The target is an acyl-CoA thioesterase domain-containing protein from Henriciella sp.

Target sequence: MTKDAGLTDSLPDLQIKAPGDAVAKLPEGADESVLSALIIRAMQAHADSLAEARQARTVSVSLDMTGKPFAGGEVSLRSKVDRQTRTIIFMGGELCVQGDVIQKATAIFRLTEAG

Starting minibinder sequence: SLAEAIRELARAFRRFRRNVKDGARQLIRLLEQAVRTLIFLYENGGDEELIEDIIEAAREIVEDLIERQNQ

Co-folded model of the target and the binder:
């Protein structure tokens, strides 16, 4: 897999502290697409940590924004498995700044055998 | 059939939504999410194994809701 060096991929790196617990630094003026991408990536990483030898594929994602402004800086990305069967994960996630929820997300992943 | 199973789950969701008990709100939210996803997949020719997996998960949620209703 080639290195991802494009300038159009300007998303901040996620720092994964533990499954379901990540942080990132946002520049001042980051727009909603950046926030959405970060929480989606954080939930994907959490689902990947549960997949072991399988692959977690996204089935559904829903996002709600509080509309609260933010000035950039460190954000907390937290996710939680709401329910899991053998092949389906229901996951919730939140992007927070200093205790204020900026986004709330839900997702469904399917665990499939990797090729 | 998959269509019959999905309709059954949609009816169950609507029934439980009307009679929300304390502590059941998250289960009802998960059932709603599952039902919306199932309808979308079925209407758009989604993978049948995926649909079956979600139906199974949703049925487990309904069983949990029934157990809460029965004490």
């Amino acid at each position: 897999m080639t290195k991802d060096a494009g300038l159009t991929d300007s998303l901040p790196d996620l720092q994964i502290k533990a499954p379901g617990d990540a942080v990132a630094k946002l520049p001042e003026g980051a727009d909603e697409s950046v926030l959405s991408a970060l929480i989606i990536r954080a939930m994907q990483a959490h689902a990947d940590s549960l997949a072991e030898a399988r692959q977690a594929r996204t089935v559904s994602v829903s996002l709600d924004m509080t509309g609260k402004p933010f000035a950039g800086g460190e954000v907390s990305l937290r996710s939680k498995v709401d329910r899991q069967t053998r092949t389906i994960i229901f996951m919730g996630g939140e992007l927070c700044v200093q205790g204020d929820v900026i986004q709330k997300a839900t997702a469904i992943f399917r665990l499939t055998e990797a090729g | 059939s998959l269509a019959e199973a999905i309709r059954e789950l949609a009816r169950a969701f609507r029934r439980f939504r009307r009679n929300v008990k304390d502590g059941a709100r998250q289960l009802i939210r998960l059932l709603e999410q599952a039902v919306r996803t199932l309808i979308f997949l079925y209407e758009n020719g989604g993978d049948e194994e995926l649909i079956e997996d979600i139906i199974e998960a949703a049925r487990e949620i309904v069983e949990d809701l029934i157990e809460r209703q029965n004490q």

All structures and binding effects described here were inferred by computation rather than measured.

## Round 1

R29Y/Q33K/L50F was applied to the starting binder, the initial template. R29 had formed a salt bridge with target D82, while Q33 lay against target I108 and L50 against target V59 and R110.

In complex with the target, the variant was predicted to lose much affinity. Y29 hydrogen-bonded to target T106, K33 to target S60 and S62, and F50 kept leucine's partners. However, binder D47 lost its salt bridge to target R110, and binder D53 its hydrogen bond to target T87. The bulkier phenylalanine may have disturbed those neighbors.

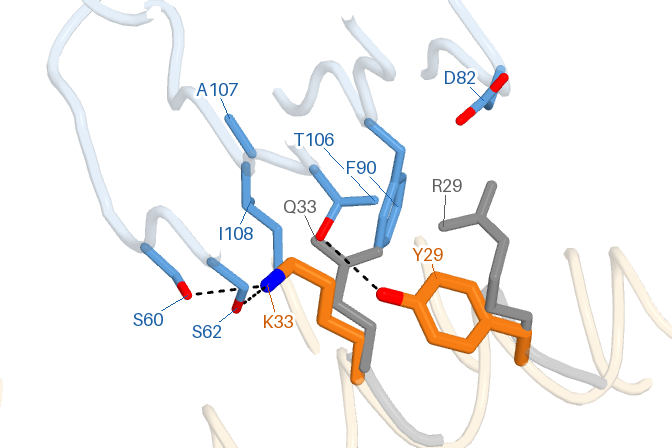
Q33K and R29Y near target S60, S62, D82, T106 and I108, with old side chains gray, new ones orange and target residues blue. Each close-up shows one of several predicted models, with close polar atoms joined by dashes; the discussion ignores those that don't recur across predictions.

## Round 2

Q26E/E49L/E56P altered a hydrogen bond to target D82, a salt bridge to target R110 and a position without lasting contact, respectively.

These replacements left the binder's predicted potency about the same, and the template stayed. E26 paired with target K80 but sat near the like-charged D82, effects that may have cancelled. L49 only grazed target R110, suggesting that its salt bridge was dispensable.

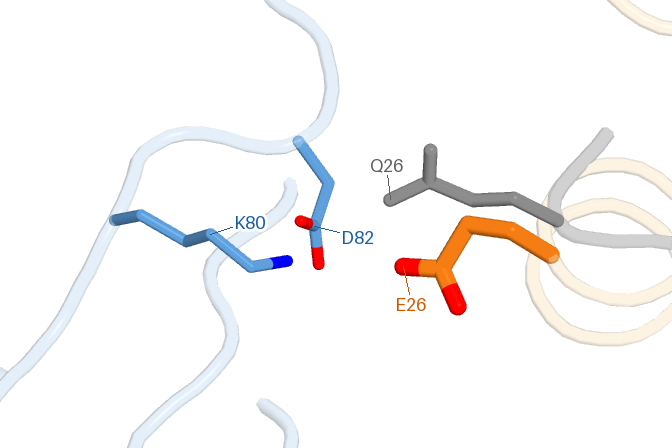
Q26E beside target K80 and D82.

## Round 3

In L30I/L50D/E60Q, the binder's L30 had rested against target D82, R83 and F90, L50 against target V59 and R110, and E60 lightly against target R83 and T85.

The variant's modelled grip was looser than the template's. I30 lost target R83, and D50 formed salt bridges with target R57 and R110 but left V59. The new charge pairs apparently did not make up for the lost nonpolar packing.

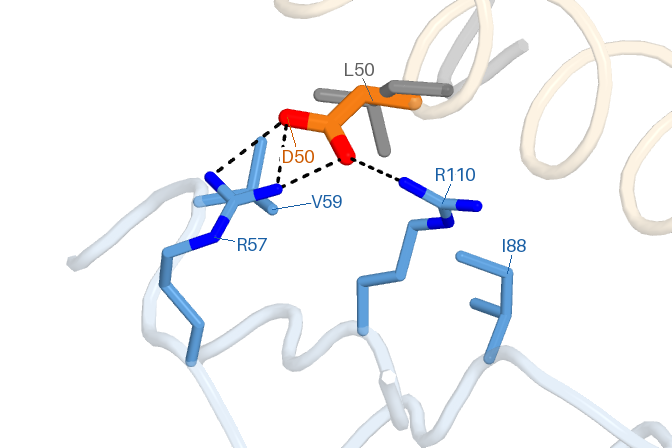
L50D with target R57, V59, I88 and R110.

## Round 4

D22P/Q33M/E60Q replaced D22, which had no lasting target contact, Q33, which lay against target I108, and E60, which brushed target R83 and T85.

The combination was predicted to enhance affinity and became the template. M33 spread across target T106, A107 and I108, while P22 and Q60 added no contacts. Methionine's flexible, nonpolar chain plausibly suited this strand surface, although its contribution was not isolated.

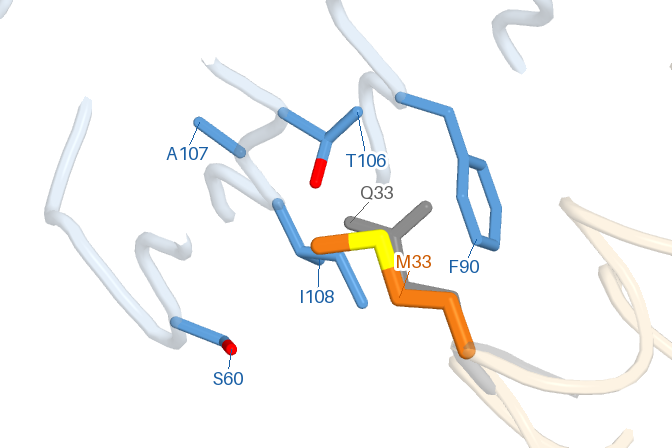
Q33M against target T106, A107 and I108.

## Round 5

Q26K/L30K/L50S replaced the binder's hydrogen-bond partner for target D82 and two leucines, one against target D82 and F90, the other against V59 and R110.

This rendered the binder far less potent in the prediction. K26 made no sustained contact, K30 kept leucine's partners, and S50 scarcely reached target R110. Placing a charge against an aromatic ring and leaving target V59 uncovered were both plausible costs.

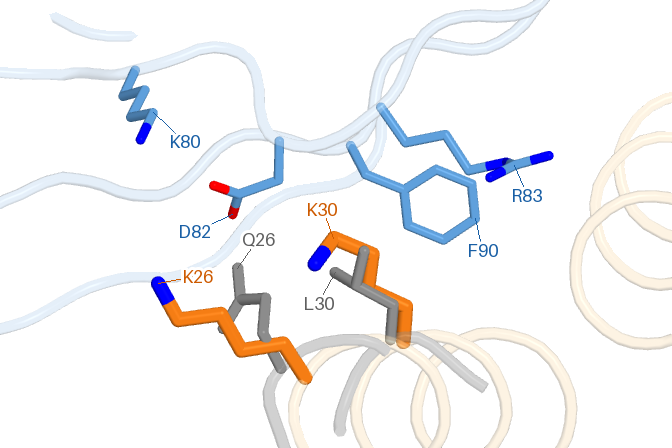
L30K and Q26K near target K80, D82, R83 and F90.

## Round 6

M33D/A57S/I61V changed binder residues that had covered the target's T106 to I108 stretch, its I88 and F90, and its R83, respectively.

The computed grip was much looser than before. D33 hydrogen-bonded to target T106 but gave up methionine's packing. S57 hydrogen-bonded to target T85 and kept F90 but lost I88, while V61 stayed against target R83. Trading nonpolar coverage for hydrogen bonds seemed a poor exchange on this surface.

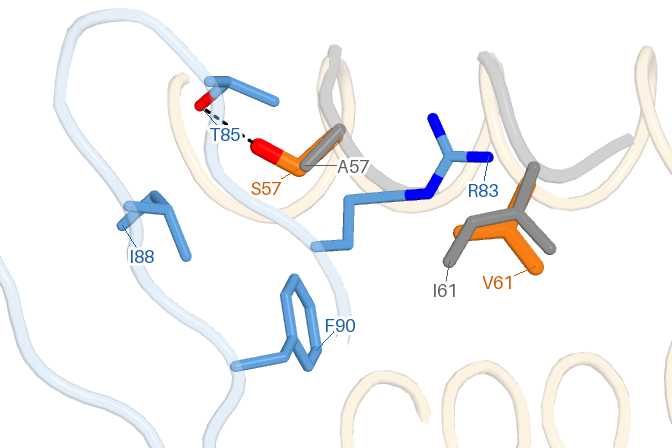
A57S and I61V with target R83, T85, I88 and F90.

## Round 7

Before L27M/T37A/E49D, the binder's L27 had skimmed target R83, T37 had lain against target I108, and E49 had paired with target R110.

The change was predicted to be affinity-neutral and was not kept. All three new residues touched those partners only faintly, and binder I61 gained contact with target F90. Neither the threonine's packing nor the glutamate's salt bridge appeared essential.

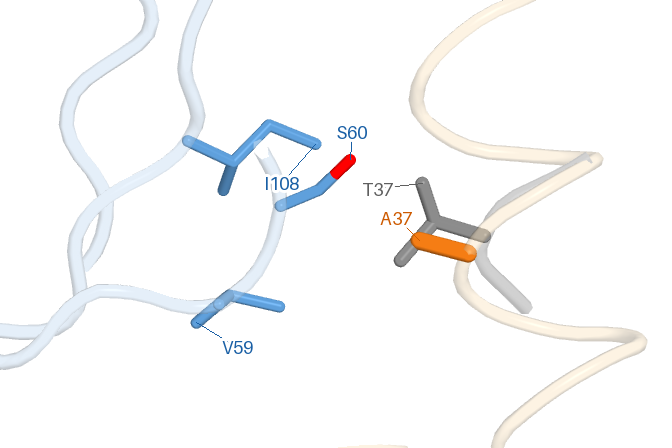
T37A near target V59, S60 and I108.

## Round 8

Q26P/A34N/L50E altered the binder's hydrogen bond to target D82, its alanine against target F90 and its leucine against target V59 and R110.

The replacements made the binder much less potent by prediction. No reliable binding arrangement emerged, so the new contacts were unknown. Proline could have strained the second helix, and the other replacements put polar groups where nonpolar ones had fitted.

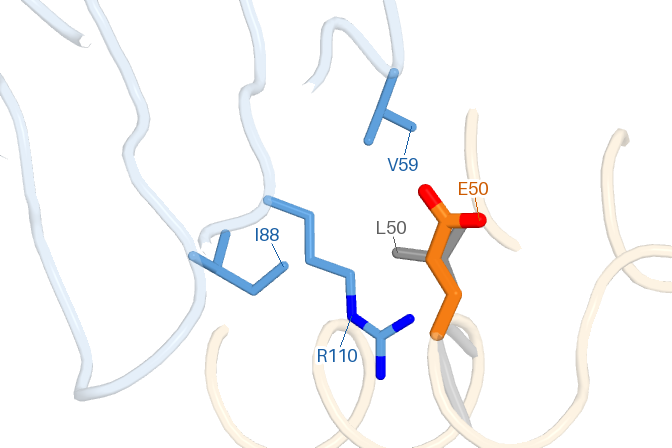
L50E near target V59, I88 and R110, with the variant laid onto the earlier design's pose.

## Round 9

L30I/L50I/D53H swapped the leucines facing target D82/F90 and V59/R110 for their isomer. It also replaced D53, which hydrogen-bonded to target T87, lay against I88 and formed a salt bridge with R110.

The variant's predicted hold was far weaker. Both isoleucines kept the leucines' partners, and H53 retained target T87 and I88 but not the salt bridge. That missing charge pair was the clearest suspect, though isoleucine's branching near the backbone may also have fitted less well.

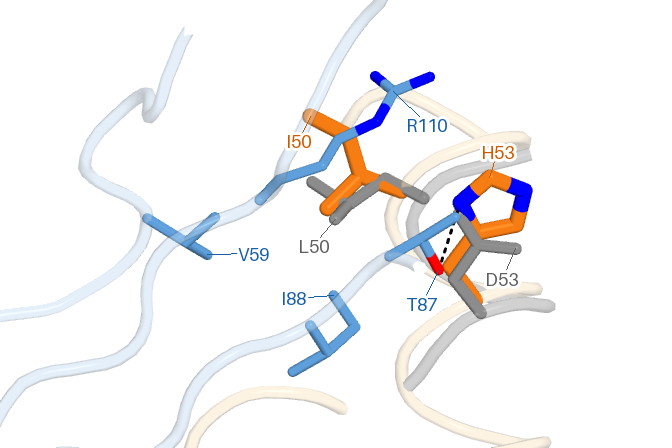
D53H and L50I with target V59, T87, I88 and R110.

## Round 10

L30N/E49D/L50Y changed the binder's leucine against target D82 and F90, along with the glutamate paired with target R110 and the leucine against V59 and R110.

A large drop in affinity was predicted. N30 added a hydrogen bond to target D82, D49 hardly reached R110, and Y50 kept leucine's partners. As in round 1, a ring at position 50 coincided with binder D47 losing target R110. Since E49D had been tolerated in round 7, the leucine replacements were likelier causes.

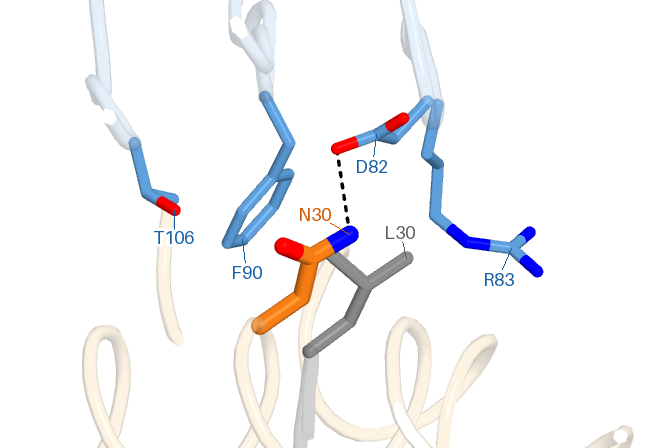
L30N among target D82, R83, F90 and T106.

## Round 11

R29K/T37A/I54L replaced R29, which had no persistent target contact in this template, T37, which met target I108, and I54, which met target I88.

The set rendered the binder more potent in the model and became the template. K29 brushed target T106, A37 lightly touched V59, S60 and I108, and L54 stayed against I88. Binder I61 gained target F90, but that had also happened with T37A in neutral round 7. The contacts did not explain the gain, though leucine and alanine generally favor helices more than isoleucine and threonine do.

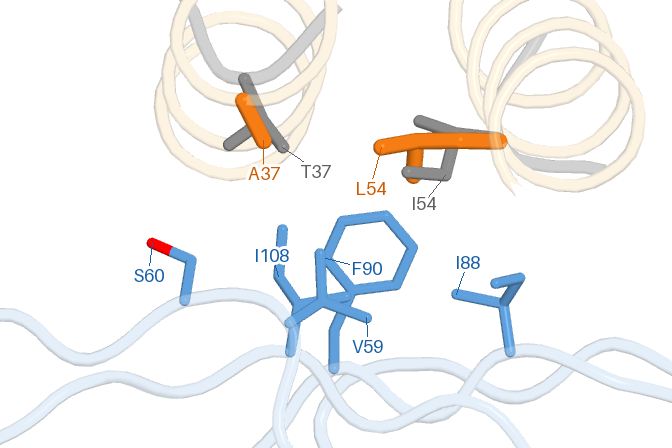
I54L and T37A with target V59, S60, I88, F90 and I108.

## Round 12

A34F/D53R/A57M enlarged two binder alanines, both against target F90 and the latter also against I88, and reversed the charge of the aspartate paired with target R110.

The expected grip was far looser, and the complex could not be modelled with confidence. Larger side chains may have held the helices away from target F90, while R53 would probably have repelled target R110.

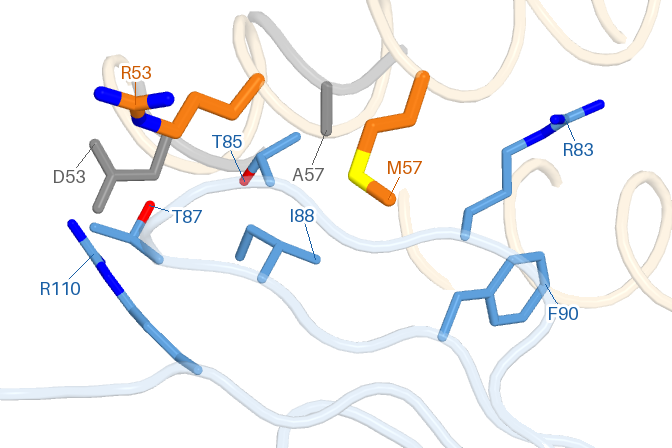
A57M and D53R near target T87, I88, F90 and R110.

## Round 13

In Q26L/Y42H/Q60E, the binder's Q26 had hydrogen-bonded to target D82, Y42 had made no regular contact, and Q60 had grazed target R83 and T85.

The variant's predicted affinity was essentially unchanged, and the template remained. L26 rested against target D82, while H42 and E60 behaved like their predecessors. The hydrogen bond at position 26 therefore looked optional.

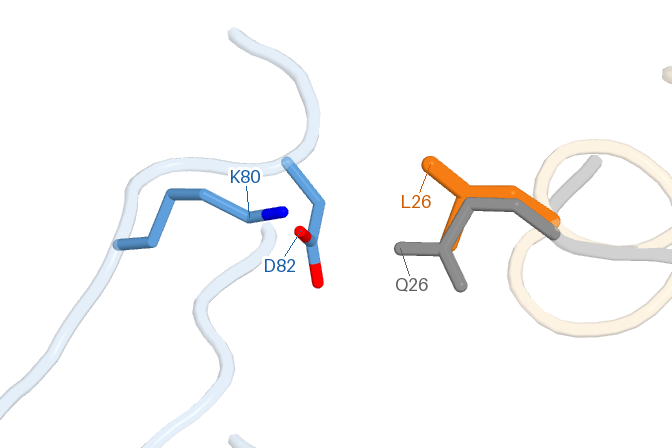
Q26L beside target K80 and D82.

## Round 14

Q26R/L27T/D53T replaced binder residues that had hydrogen-bonded to target D82, skimmed target R83, and engaged target T87, I88 and R110, respectively.

This left the binder with much lower predicted potency. R26 gained a salt bridge with target D82, and T27 fell out of contact. T53 kept target T87 and I88 but lost R110. The echo of round 9 suggested that the negative charge at position 53 mattered more than its hydrogen bond.

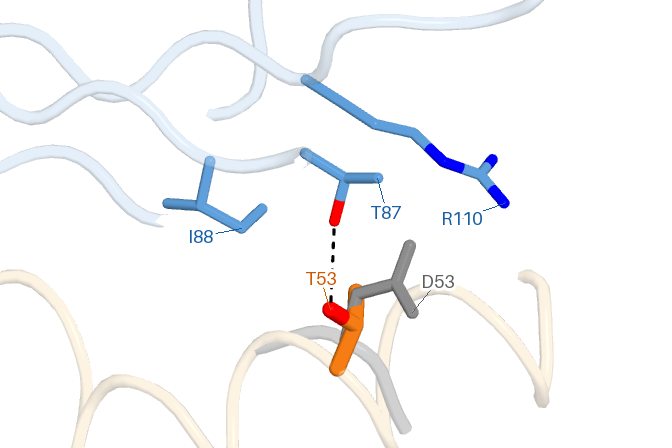
D53T with target T87, I88 and R110.

## Round 15

L50W/D53M/I61V changed the binder's leucine against target V59 and R110, its aspartate at target T87, I88 and R110, and its isoleucine against target R83 and F90.

The modelled grip loosened greatly, with no dependable pose. Tryptophan may have been too bulky for the site, and methionine could not supply aspartate's charge.

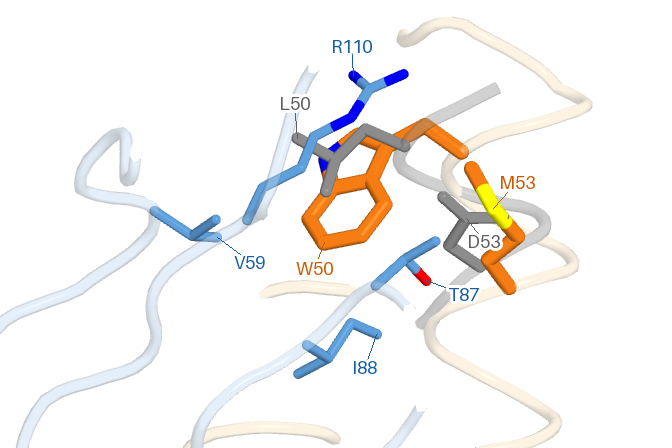
L50W and D53M near target V59, T87, I88 and R110.

## Round 16

A34N/L50W/D53M combined the same replacements of the binder residues facing target V59, T87, I88 and R110 with a change to the alanine against target F90.

This too was predicted to reduce affinity sharply, and its placement was uncertain. Because I61 was intact this time, the shared L50W/D53M pair was the simplest explanation for both rounds.

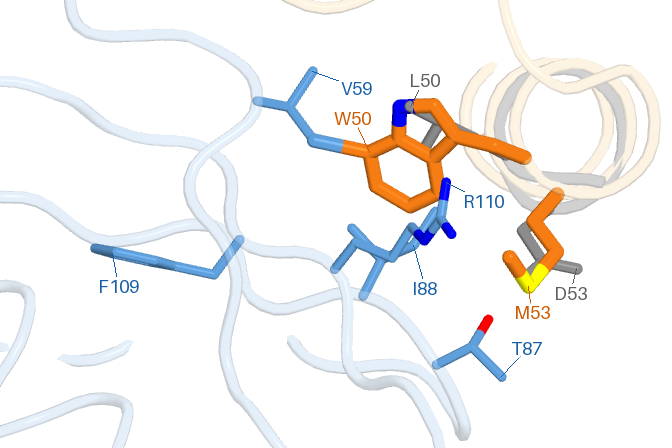
L50W and D53M near target V59, T87, I88, F109 and R110.

## Round 17

E49G/E63R/R68K removed a binder side chain paired with target R110 and changed two that had no lasting target contact.

The binder was computed to be neither more nor less potent, and the template stood. G49 hydrogen-bonded to target R110 through its backbone, while R63 and K68 stayed clear of the target. As in rounds 2 and 7, the glutamate seemed expendable.

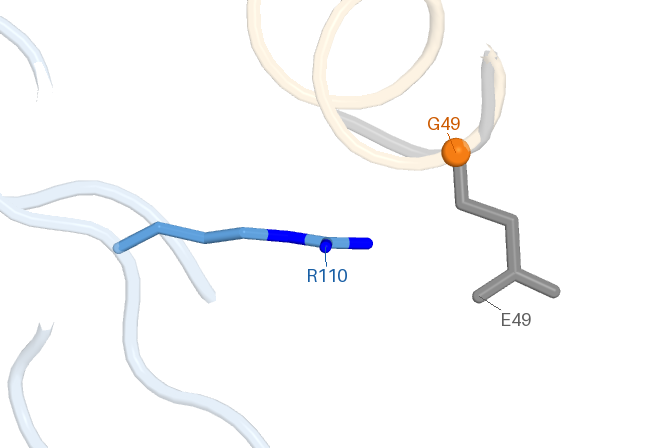
E49G beside target R110.

## Round 18

K29N/D47F/D53L replaced a lysine that brushed target T106 and both binder aspartates paired with target R110. D53 had also contacted target T87 and I88.

The variant's predicted grip was much weaker, and no trustworthy complex was obtained. Exchanging both acids for hydrophobic residues probably left target R110 with too little compensating charge.

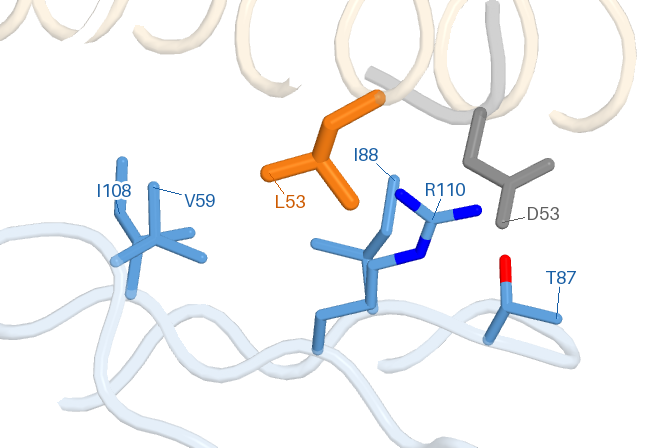
D53L near target V59, T87, I88, I108 and R110.

## Round 19

Before L41H/D47P/Q60E, the binder's L41 had grazed target V59, D47 had paired with target R110 from a loop, and Q60 had brushed target R83 and T85.

The set was affinity-neutral in the prediction and was not adopted. H41 hydrogen-bonded to the backbone of target V59, P47 lost the salt bridge, and E60 remained peripheral. D47 thus seemed dispensable with D53 present, unless the new hydrogen bond offset its loss. This also weakened its lost salt bridge as an explanation for rounds 1 and 10.

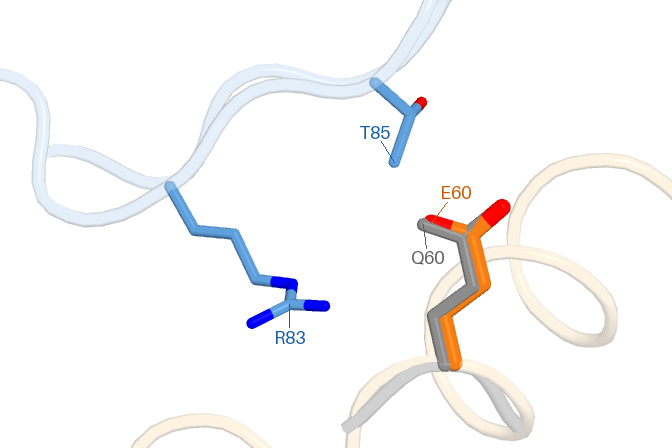
Q60E near target R83 and T85.

## The resulting design

The best design was the round 11 template, carrying D22P/R29K/Q33M/T37A/I54L/E60Q. It was predicted to bind far better than the starting binder, with a confidently modelled interface.

Final sequence: SLAEAIRELARAFRRFRRNVKPGARQLIKLLEMAVRALIFLYENGGDEELIEDLIEAARQIVEDLIERQNQ

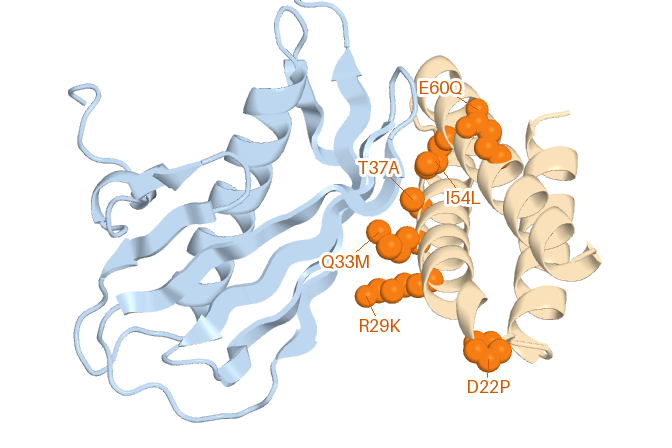
The whole final complex, with the target pale blue, the binder pale orange and side chains that differ from the start as orange spheres.

The predictions favored nonpolar coverage of the target's strands by the binder's second and third helices. That meant leucine at 30 against target F90, methionine at 33 across T106 and I108, leucine at 50 against V59 and R110, and leucine at 54 against I88. Small alanines at 34 and 57 sat close to target F90, with I61 covering target R83 and F90. Because replacements always came in groups, these preferences were inferences.

Among polar residues, the predictions most clearly favored aspartate at 53, paired with target R110 and hydrogen-bonded to T87. Binder D64 paired with target R83 but was never varied. Positions 26, 47, 49 and 60 tolerated some changes.

The predictions argued against removing the charge at 53, enlarging the alanines at 34 and 57, or trading nonpolar packing for extra polar contacts. They also argued against replacing L50, since every variant that did so fared worse, whether the new side chain was small, acidic, aromatic or isomeric.